Biochemist: We start with a nanobody against an insect THAP4-like heme-binding beta-barrel domain-containing protein.

The target sequence is: MSIPKELEGKVVSENEAVKPLSWLVGRWRSETGRGSFPTIPTFEFAEELEFFVLGQQPLLNYTAFSFKPGPDVPMHCEKGFLRIKPGTNSLSFMVAHNLGLTVLEEGEVHGNEINLESKNIGRMSFAKDPAVTKLTRQLKLNGDVLEQIVHMETTNTPLTEHLVTKYRKI

The starting nanobody is: QLQLVESGGGLVQAGGSLRLSCTASGSDPYMGWFRQGPGKEREFVASISDSGDKTIYVDSVKGRFTISRDNAKNTLYLQMNSLKSEDTAVYYCAAANMLLYLLSEHWGKGTRVTVSS

Modelled complex:
Amino acid sequence: MSIPKELEGKVVSENEAVKPLSWLVGRWRSETGRGSFPTIPTFEFAEELEFFVLGQQPLLNYTAFSFKPGPDVPMHCEKGFLRIKPGTNSLSFMVAHNLGLTVLEEGEVHGNEINLESKNIGRMSFAKDPAVTKLTRQLKLNGDVLEQIVHMETTNTPLTEHLVTKYRKI
Amino acid sequence: QLQLVESGGGLVQAGGSLRLSCTASGSDPYMGWFRQGPGKEREFVASISDSGDKTIYVDSVKGRFTISRDNAKNTLYLQMNSLKSEDTAVYYCAAANMLLYLLSEHWGKGTRVTVSS
């Protein structure tokens, strides 16, 4: 997760606009990652997240890489921007998934907890069925452990817990 | 690049059995079977973990269908017993990443199963 060297001095831990999100800034590595779904047997994975601020923008830059324990082969990548409406708790999370989805998520931050749900999902024209029709995302910091819970709905399955991941800052 | 080739479909009378096979040109951690009946959307049938020790079936086939895999041959199987007319469909082999939203990155061309009454 590199940026041009000319911008390295503008990486900050917070600015006034993103202060409600400052607890999320940093790099996080999973201690545990578990996936399941009514159509997928349970599996384990590892993930690394990064959130960072450039200058005074009212947003966090976001990158995530998920991979299988053991040989660290990348399996899923997300990139995006977590934007806050200045002076409020309102959030917009704009995320591209390397598997052919773009998702606009909206919600709020309260304390050290974020709850988001998809408002628009774009699919590449050759994406496979069943289609993802809804995603929700909860991020919560408890002590030193960040937890993320993702629920997913598809054309064949109602909104159901899919991914549960716990991270520590590195 | 992964290629999936299904075989074993055919015409069978209700109550009969068929065994479908899917040969992969590489390995993928998660494999499954989907089907598409006349005038219907493609639906999930069964999936199996990379080790073969965990399986999931749609309710309509539980007790009648068995998914298995032979990792030495990169082959996925679906044993279909007690077939019903409702099982008539094109059956597709699918392979997926663990962290995908159950979306297969790879599909075969399908093999047709027709169950006559």

How does it sit?

Structural biologist: All structures and binding changes here are computed predictions, not observations. Numbering runs sequentially along each chain, not by an antibody scheme.

The binder's third loop, CDR3, lies against the barrel's strands. Its Asn97 and Met98 meet target Met75, its Leu99 meets target Phe43 and Phe45, and its Tyr101 hydrogen-bonds to target His97. Binder Ser47 and Ile56 hold a target loop running from Pro38 to Pro41. This design is our first running best.

Biochemist: What does Ser49→Tyr/Leu102→Phe do to the binder?

Structural biologist: Predicted affinity decreases sharply. Ser49 originally grazes target Pro41, while Leu102 nestles against target Phe37, Ile40 and Met152. Larger rings may crowd these spots, but the variant cannot be placed reliably.

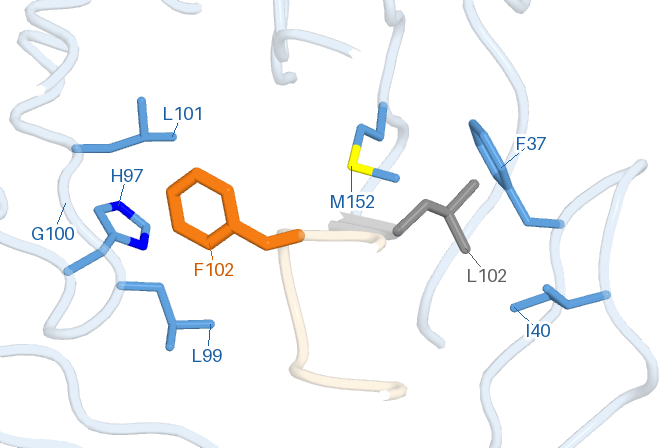
Leu102→Phe near target Phe37, Ile40 and Met152, with the old side chain gray, the new one orange and target residues blue. Throughout, dashed lines are the polar contacts of just the one model drawn; a bond that most other predictions lack is treated as absent in the text.

Biochemist: And Ile48→Val/Leu99→Phe?

Structural biologist: It scores about level with the start. Either residue at 48 only brushes target Pro41. Phe99 keeps leucine's contacts and adds target His76 and Leu163, so a ring fits, without evident benefit in this pair. Neither replacement is kept.

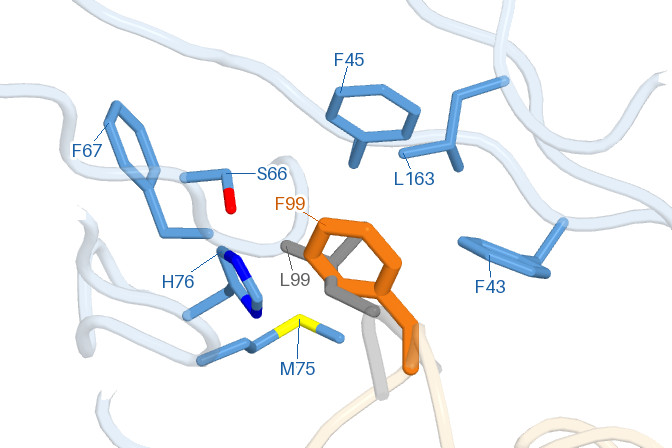
Binder Leu99→Phe among target Phe43, Phe45, His76 and Leu163.

Biochemist: What about Ile56→Thr/Met98→Trp?

Structural biologist: This is a poorer predicted binder. Ile56 normally lies along target Pro38 to Pro41, and Met98 against target Met75. Threonine offers less nonpolar surface and tryptophan needs more room, but with the new geometry uncertain, either could be responsible.

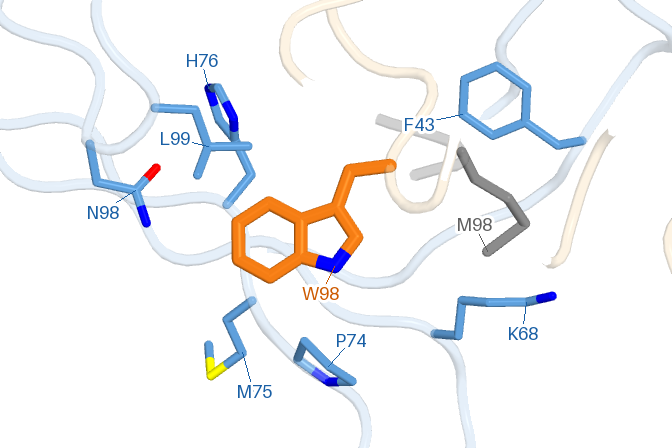
Met98→Trp near target Lys68 and Met75.

Biochemist: At the same positions, Ile56→Tyr/Met98→Asn?

Structural biologist: It comes out far behind the start in the prediction. No dependable structure emerges, so I can only suggest that tyrosine fits the target loop awkwardly, or that polar asparagine suits target Met75 less well.

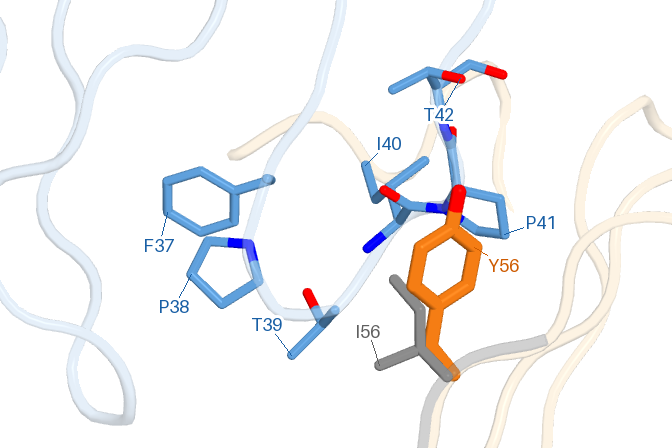
Ile56→Tyr, laid onto the earlier design's pose, beside target Pro38 to Pro41.

Biochemist: How about Pro29→Asn/Lys54→His, in the first and second binding loops?

Structural biologist: That scores below the start. Pro29 only skims target Lys68, and Lys54 target Pro41 and Thr42. Such light contacts don't explain the loss, and the variant's placement is unresolved.

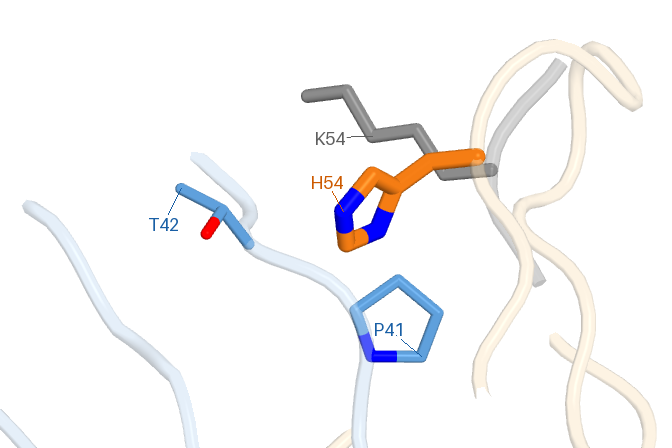
Lys54→His beside target Pro41 and Thr42.

Biochemist: What does Asn97→Lys do alone?

Structural biologist: Predicted affinity increases greatly, making this the running best. Asn97 rests against target Met75, yet Lys97 has no steady partner. The gains lie further along CDR3: Leu100 reaches target Phe43 and Phe45, and Tyr101 hydrogen-bonds to target Glu78 while leaving target Leu101 and Val132. I infer that lysine helps indirectly, by letting the loop settle differently.

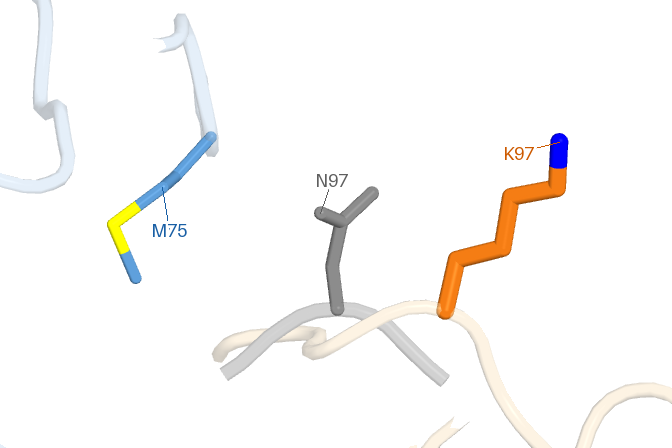
Asn97→Lys beside target Met75.

Biochemist: With Lys97 in place, what about Ile56→Ser/Glu105→Asp?

Structural biologist: It is a much poorer predicted binder. Ile56 covers target Pro38, Ile40 and Pro41, whereas Glu105 hardly reaches target Lys128. Losing that nonpolar cover is a plausible cause, though there is no trustworthy structure to check.

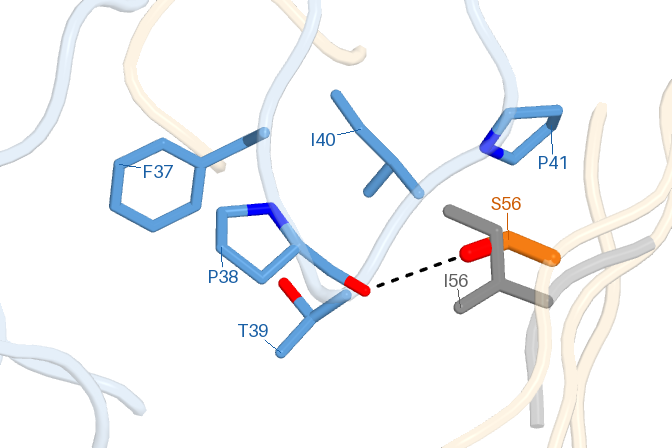
Ile56→Ser near target Pro38, Ile40 and Pro41.

Biochemist: And Ile56→Tyr/Leu103→Gln?

Structural biologist: This scores far below the running best. It alters the same isoleucine and makes a residue at the edge of target Pro130 polar. The new contacts are uncertain, and the two effects cannot be separated.

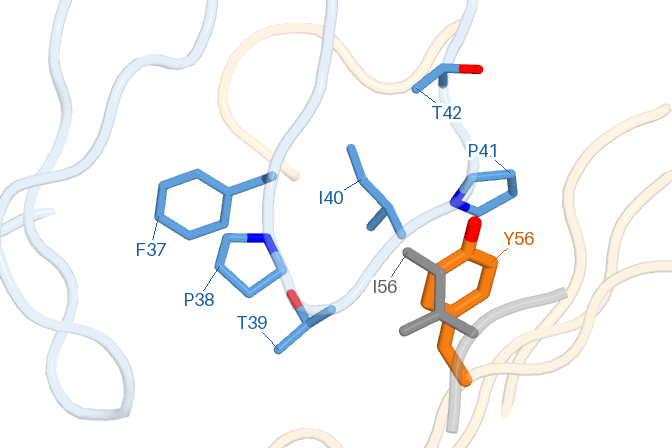
Ile56→Tyr along target Phe37 to Thr42.

Biochemist: What happens with just Leu102→Ala?

Structural biologist: Predicted affinity decreases. In the running best, Leu102 only grazes target Ile40. Alanine has no lasting contact, and binder Trp107 loses target Pro130, so leucine may help support the surrounding loop in this design.

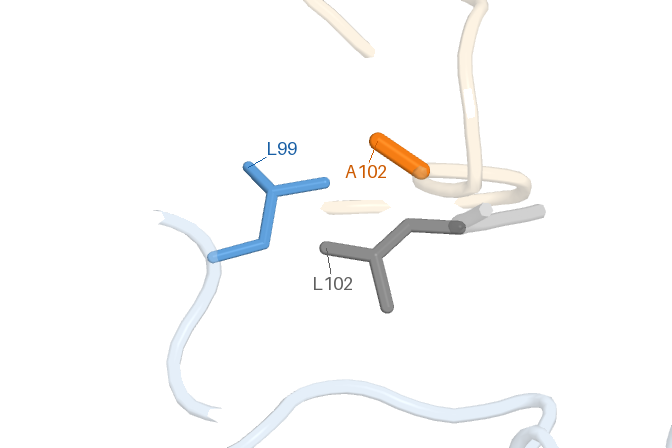
Leu102→Ala near target Leu99.

Biochemist: How does Ser47→Leu/Leu103→Val fare?

Structural biologist: In the prediction it comes out far behind. Ser47 hydrogen-bonds to the backbone of target Thr39, which a leucine side chain cannot do, and valine shortens the reach toward target Pro130. Either might matter, but how this variant docks is unclear.

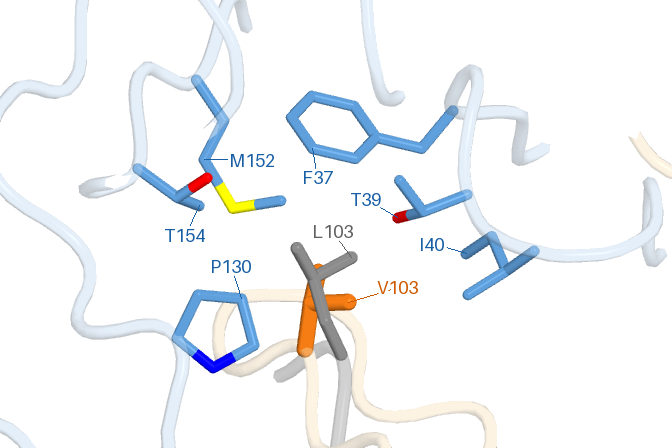
Leu103→Val with target Phe37, Ile40 and Pro130.

Biochemist: And Ile56→Tyr/Ser104→Trp?

Structural biologist: It scores below the running best. Tyr56 keeps target Ile40 and Pro41 but trades Pro38 for Thr39. Where Ser104 only skirts target Lys128 to Pro130, Trp104 makes a backbone hydrogen bond to Asp129. However, binder Lys54, Tyr101 and Trp107 lose hydrogen bonds, which may outweigh that gain.

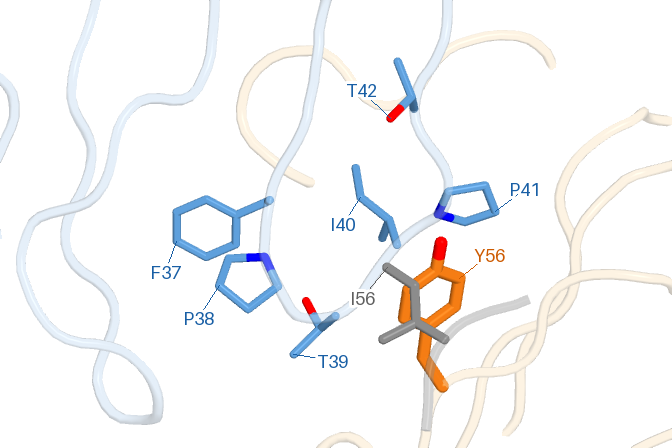
Ile56→Tyr beside target Thr39, Ile40 and Pro41.

Biochemist: What about Leu103→His/Ser104→Trp?

Structural biologist: This is a better predicted binder, and both replacements join Lys97 in the running best. Leu103 merely brushes target Pro130, but His103 lies against target Leu99 and hydrogen-bonds to target Asp129. Trp104 bonds to that aspartate through its backbone, and binder Met98 gains target Ser66 and Phe67. A few contacts elsewhere go, but polar partners seem to suit this charged loop. Neither replacement earns sole credit.

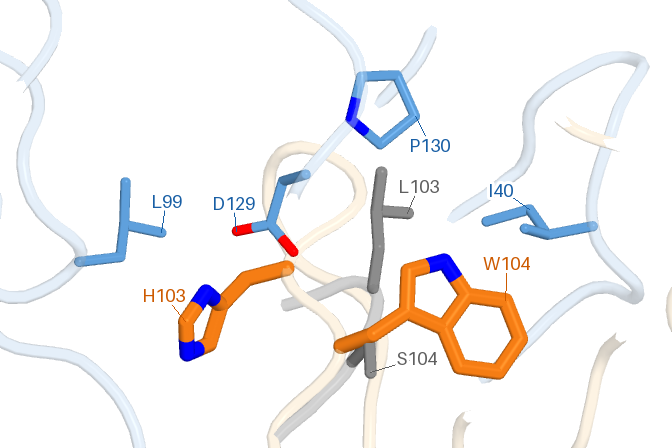
Leu103→His/Ser104→Trp near target Leu99 and Asp129, with the old binder laid onto the new pose.

Biochemist: From there, His103→Phe?

Structural biologist: Predicted affinity decreases. Phenylalanine still meets target Leu99 but cannot hydrogen-bond to target Asp129, and binder Tyr101 and Leu102 also lose contacts. This single replacement suggests that histidine's ring nitrogens matter beyond its flat shape.

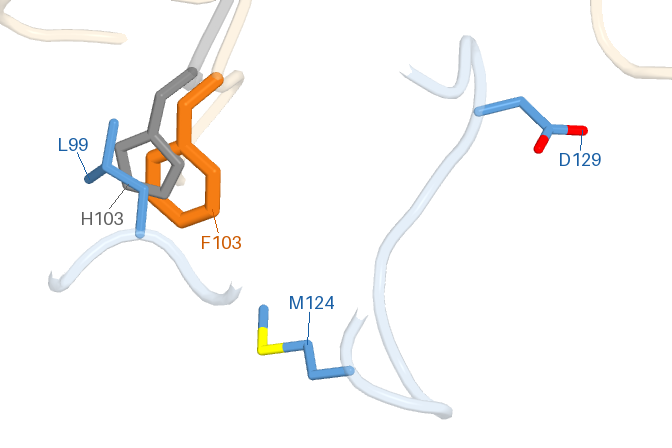
His103→Phe near target Leu99 and Asp129.

Biochemist: And Met98→Asn/His103→Gln?

Structural biologist: The pair comes out behind in the prediction. Met98 spans target Phe43, Ser66, Phe67 and Met75, while the shorter asparagine retains only Met75. Gln103 keeps target Leu99, but neither it nor Trp104 bonds to target Asp129. Polarity alone apparently does not secure that bond.

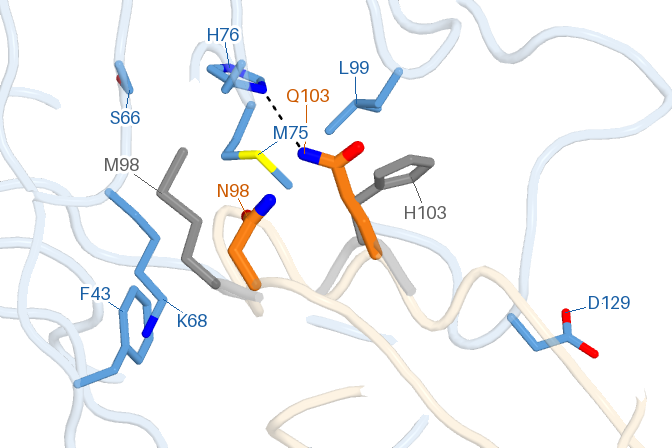
Met98→Asn/His103→Gln with target Met75, Leu99 and Asp129.

Biochemist: What does Leu100→Tyr/His103→Ser give?

Structural biologist: A far poorer predicted binder. Tyr100 keeps leucine's target partners, Phe43, Phe45, His76 and Leu163, and adds Ser66. Ser103 loses target Asp129, and other CDR3 residues shed contacts. The missing bond, tyrosine's bulk or both could be responsible.

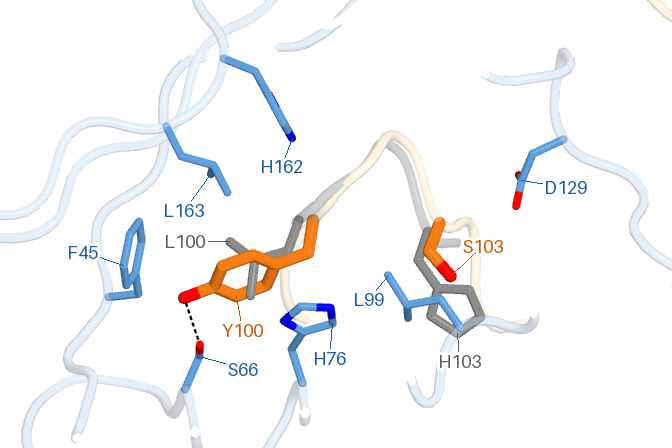
Leu100→Tyr/His103→Ser with target Phe45, Ser66 and Asp129.

Biochemist: What about Leu100→His/Leu102→Ala?

Structural biologist: It comes out ahead in the prediction, and both replacements are carried forward. His100 occupies leucine's pocket on the strands and adds a hydrogen bond to target Ser66. Ala102 keeps target Phe37 but gives up Ile40, Pro130 and Met152, while binder Trp104 now reaches target Ile40. Since alanine alone is unfavorable earlier, His100 may drive the gain, though the changed neighbors could also make alanine acceptable.

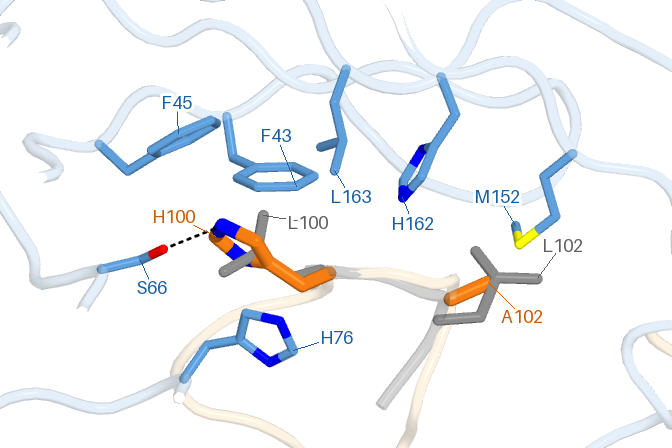
Leu100→His/Leu102→Ala with target Phe45, Ser66, His76 and Met152.

Biochemist: And Ser49→Ala?

Structural biologist: Predicted affinity is essentially unchanged, so serine stays. Both side chains rest against target Pro41, suggesting that the hydroxyl contributes little.

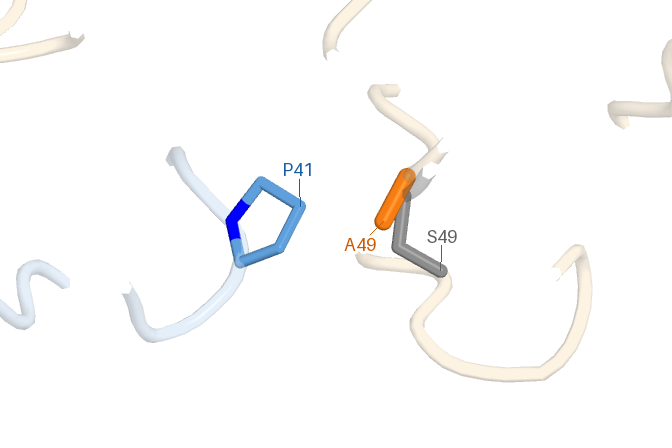
Ser49→Ala beside target Pro41.

Biochemist: Which design ranks highest overall?

Structural biologist: The one with Asn97→Lys/Leu100→His/Leu102→Ala/Leu103→His/Ser104→Trp. It is a far better predicted binder than the start, with a confidently modelled interface.

Its sequence is: QLQLVESGGGLVQAGGSLRLSCTASGSDPYMGWFRQGPGKEREFVASISDSGDKTIYVDSVKGRFTISRDNAKNTLYLQMNSLKSEDTAVYYCAAAKMLHYAHWEHWGKGTRVTVSS

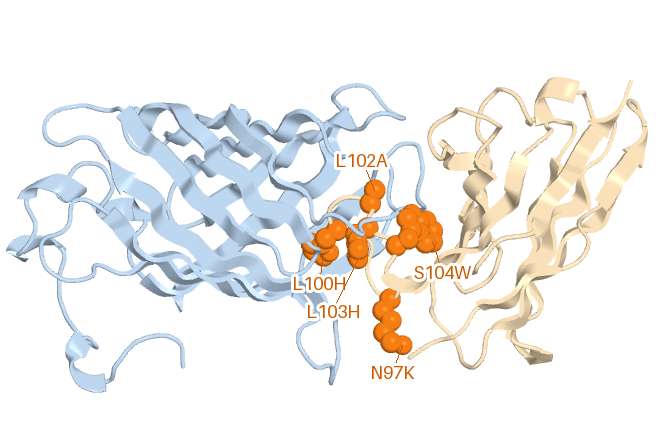
The final complex, with the target pale blue, the binder pale orange and side chains that differ from the start as orange spheres.

Biochemist: So what does this target want from a binder?

Structural biologist: The predictions favor a CDR3 that covers nonpolar surface on the strands while pairing with nearby polar groups. Lysine at 97 has the clearest individual support. Long, flexible Met98 and nonpolar Leu99 supply cover, while His100 and Tyr101 combine ring packing with hydrogen bonds to target Ser66 and Glu78, respectively.

On the target's loops, they favor His103 and the Trp104 backbone engaging target Asp129, small polar Ser47 bonding to target Thr39, and branched, nonpolar Ile56 against target Ile40 and Pro41. Either serine or alanine serves at 49.

They disfavor losing histidine's bond to target Asp129, and trimming Leu102 alone in the earlier loop. Every variant replacing Ile56, Met98 or Ser47 also falls behind, although always alongside another replacement, so keeping those three is prudent even though their separate contributions are unknown.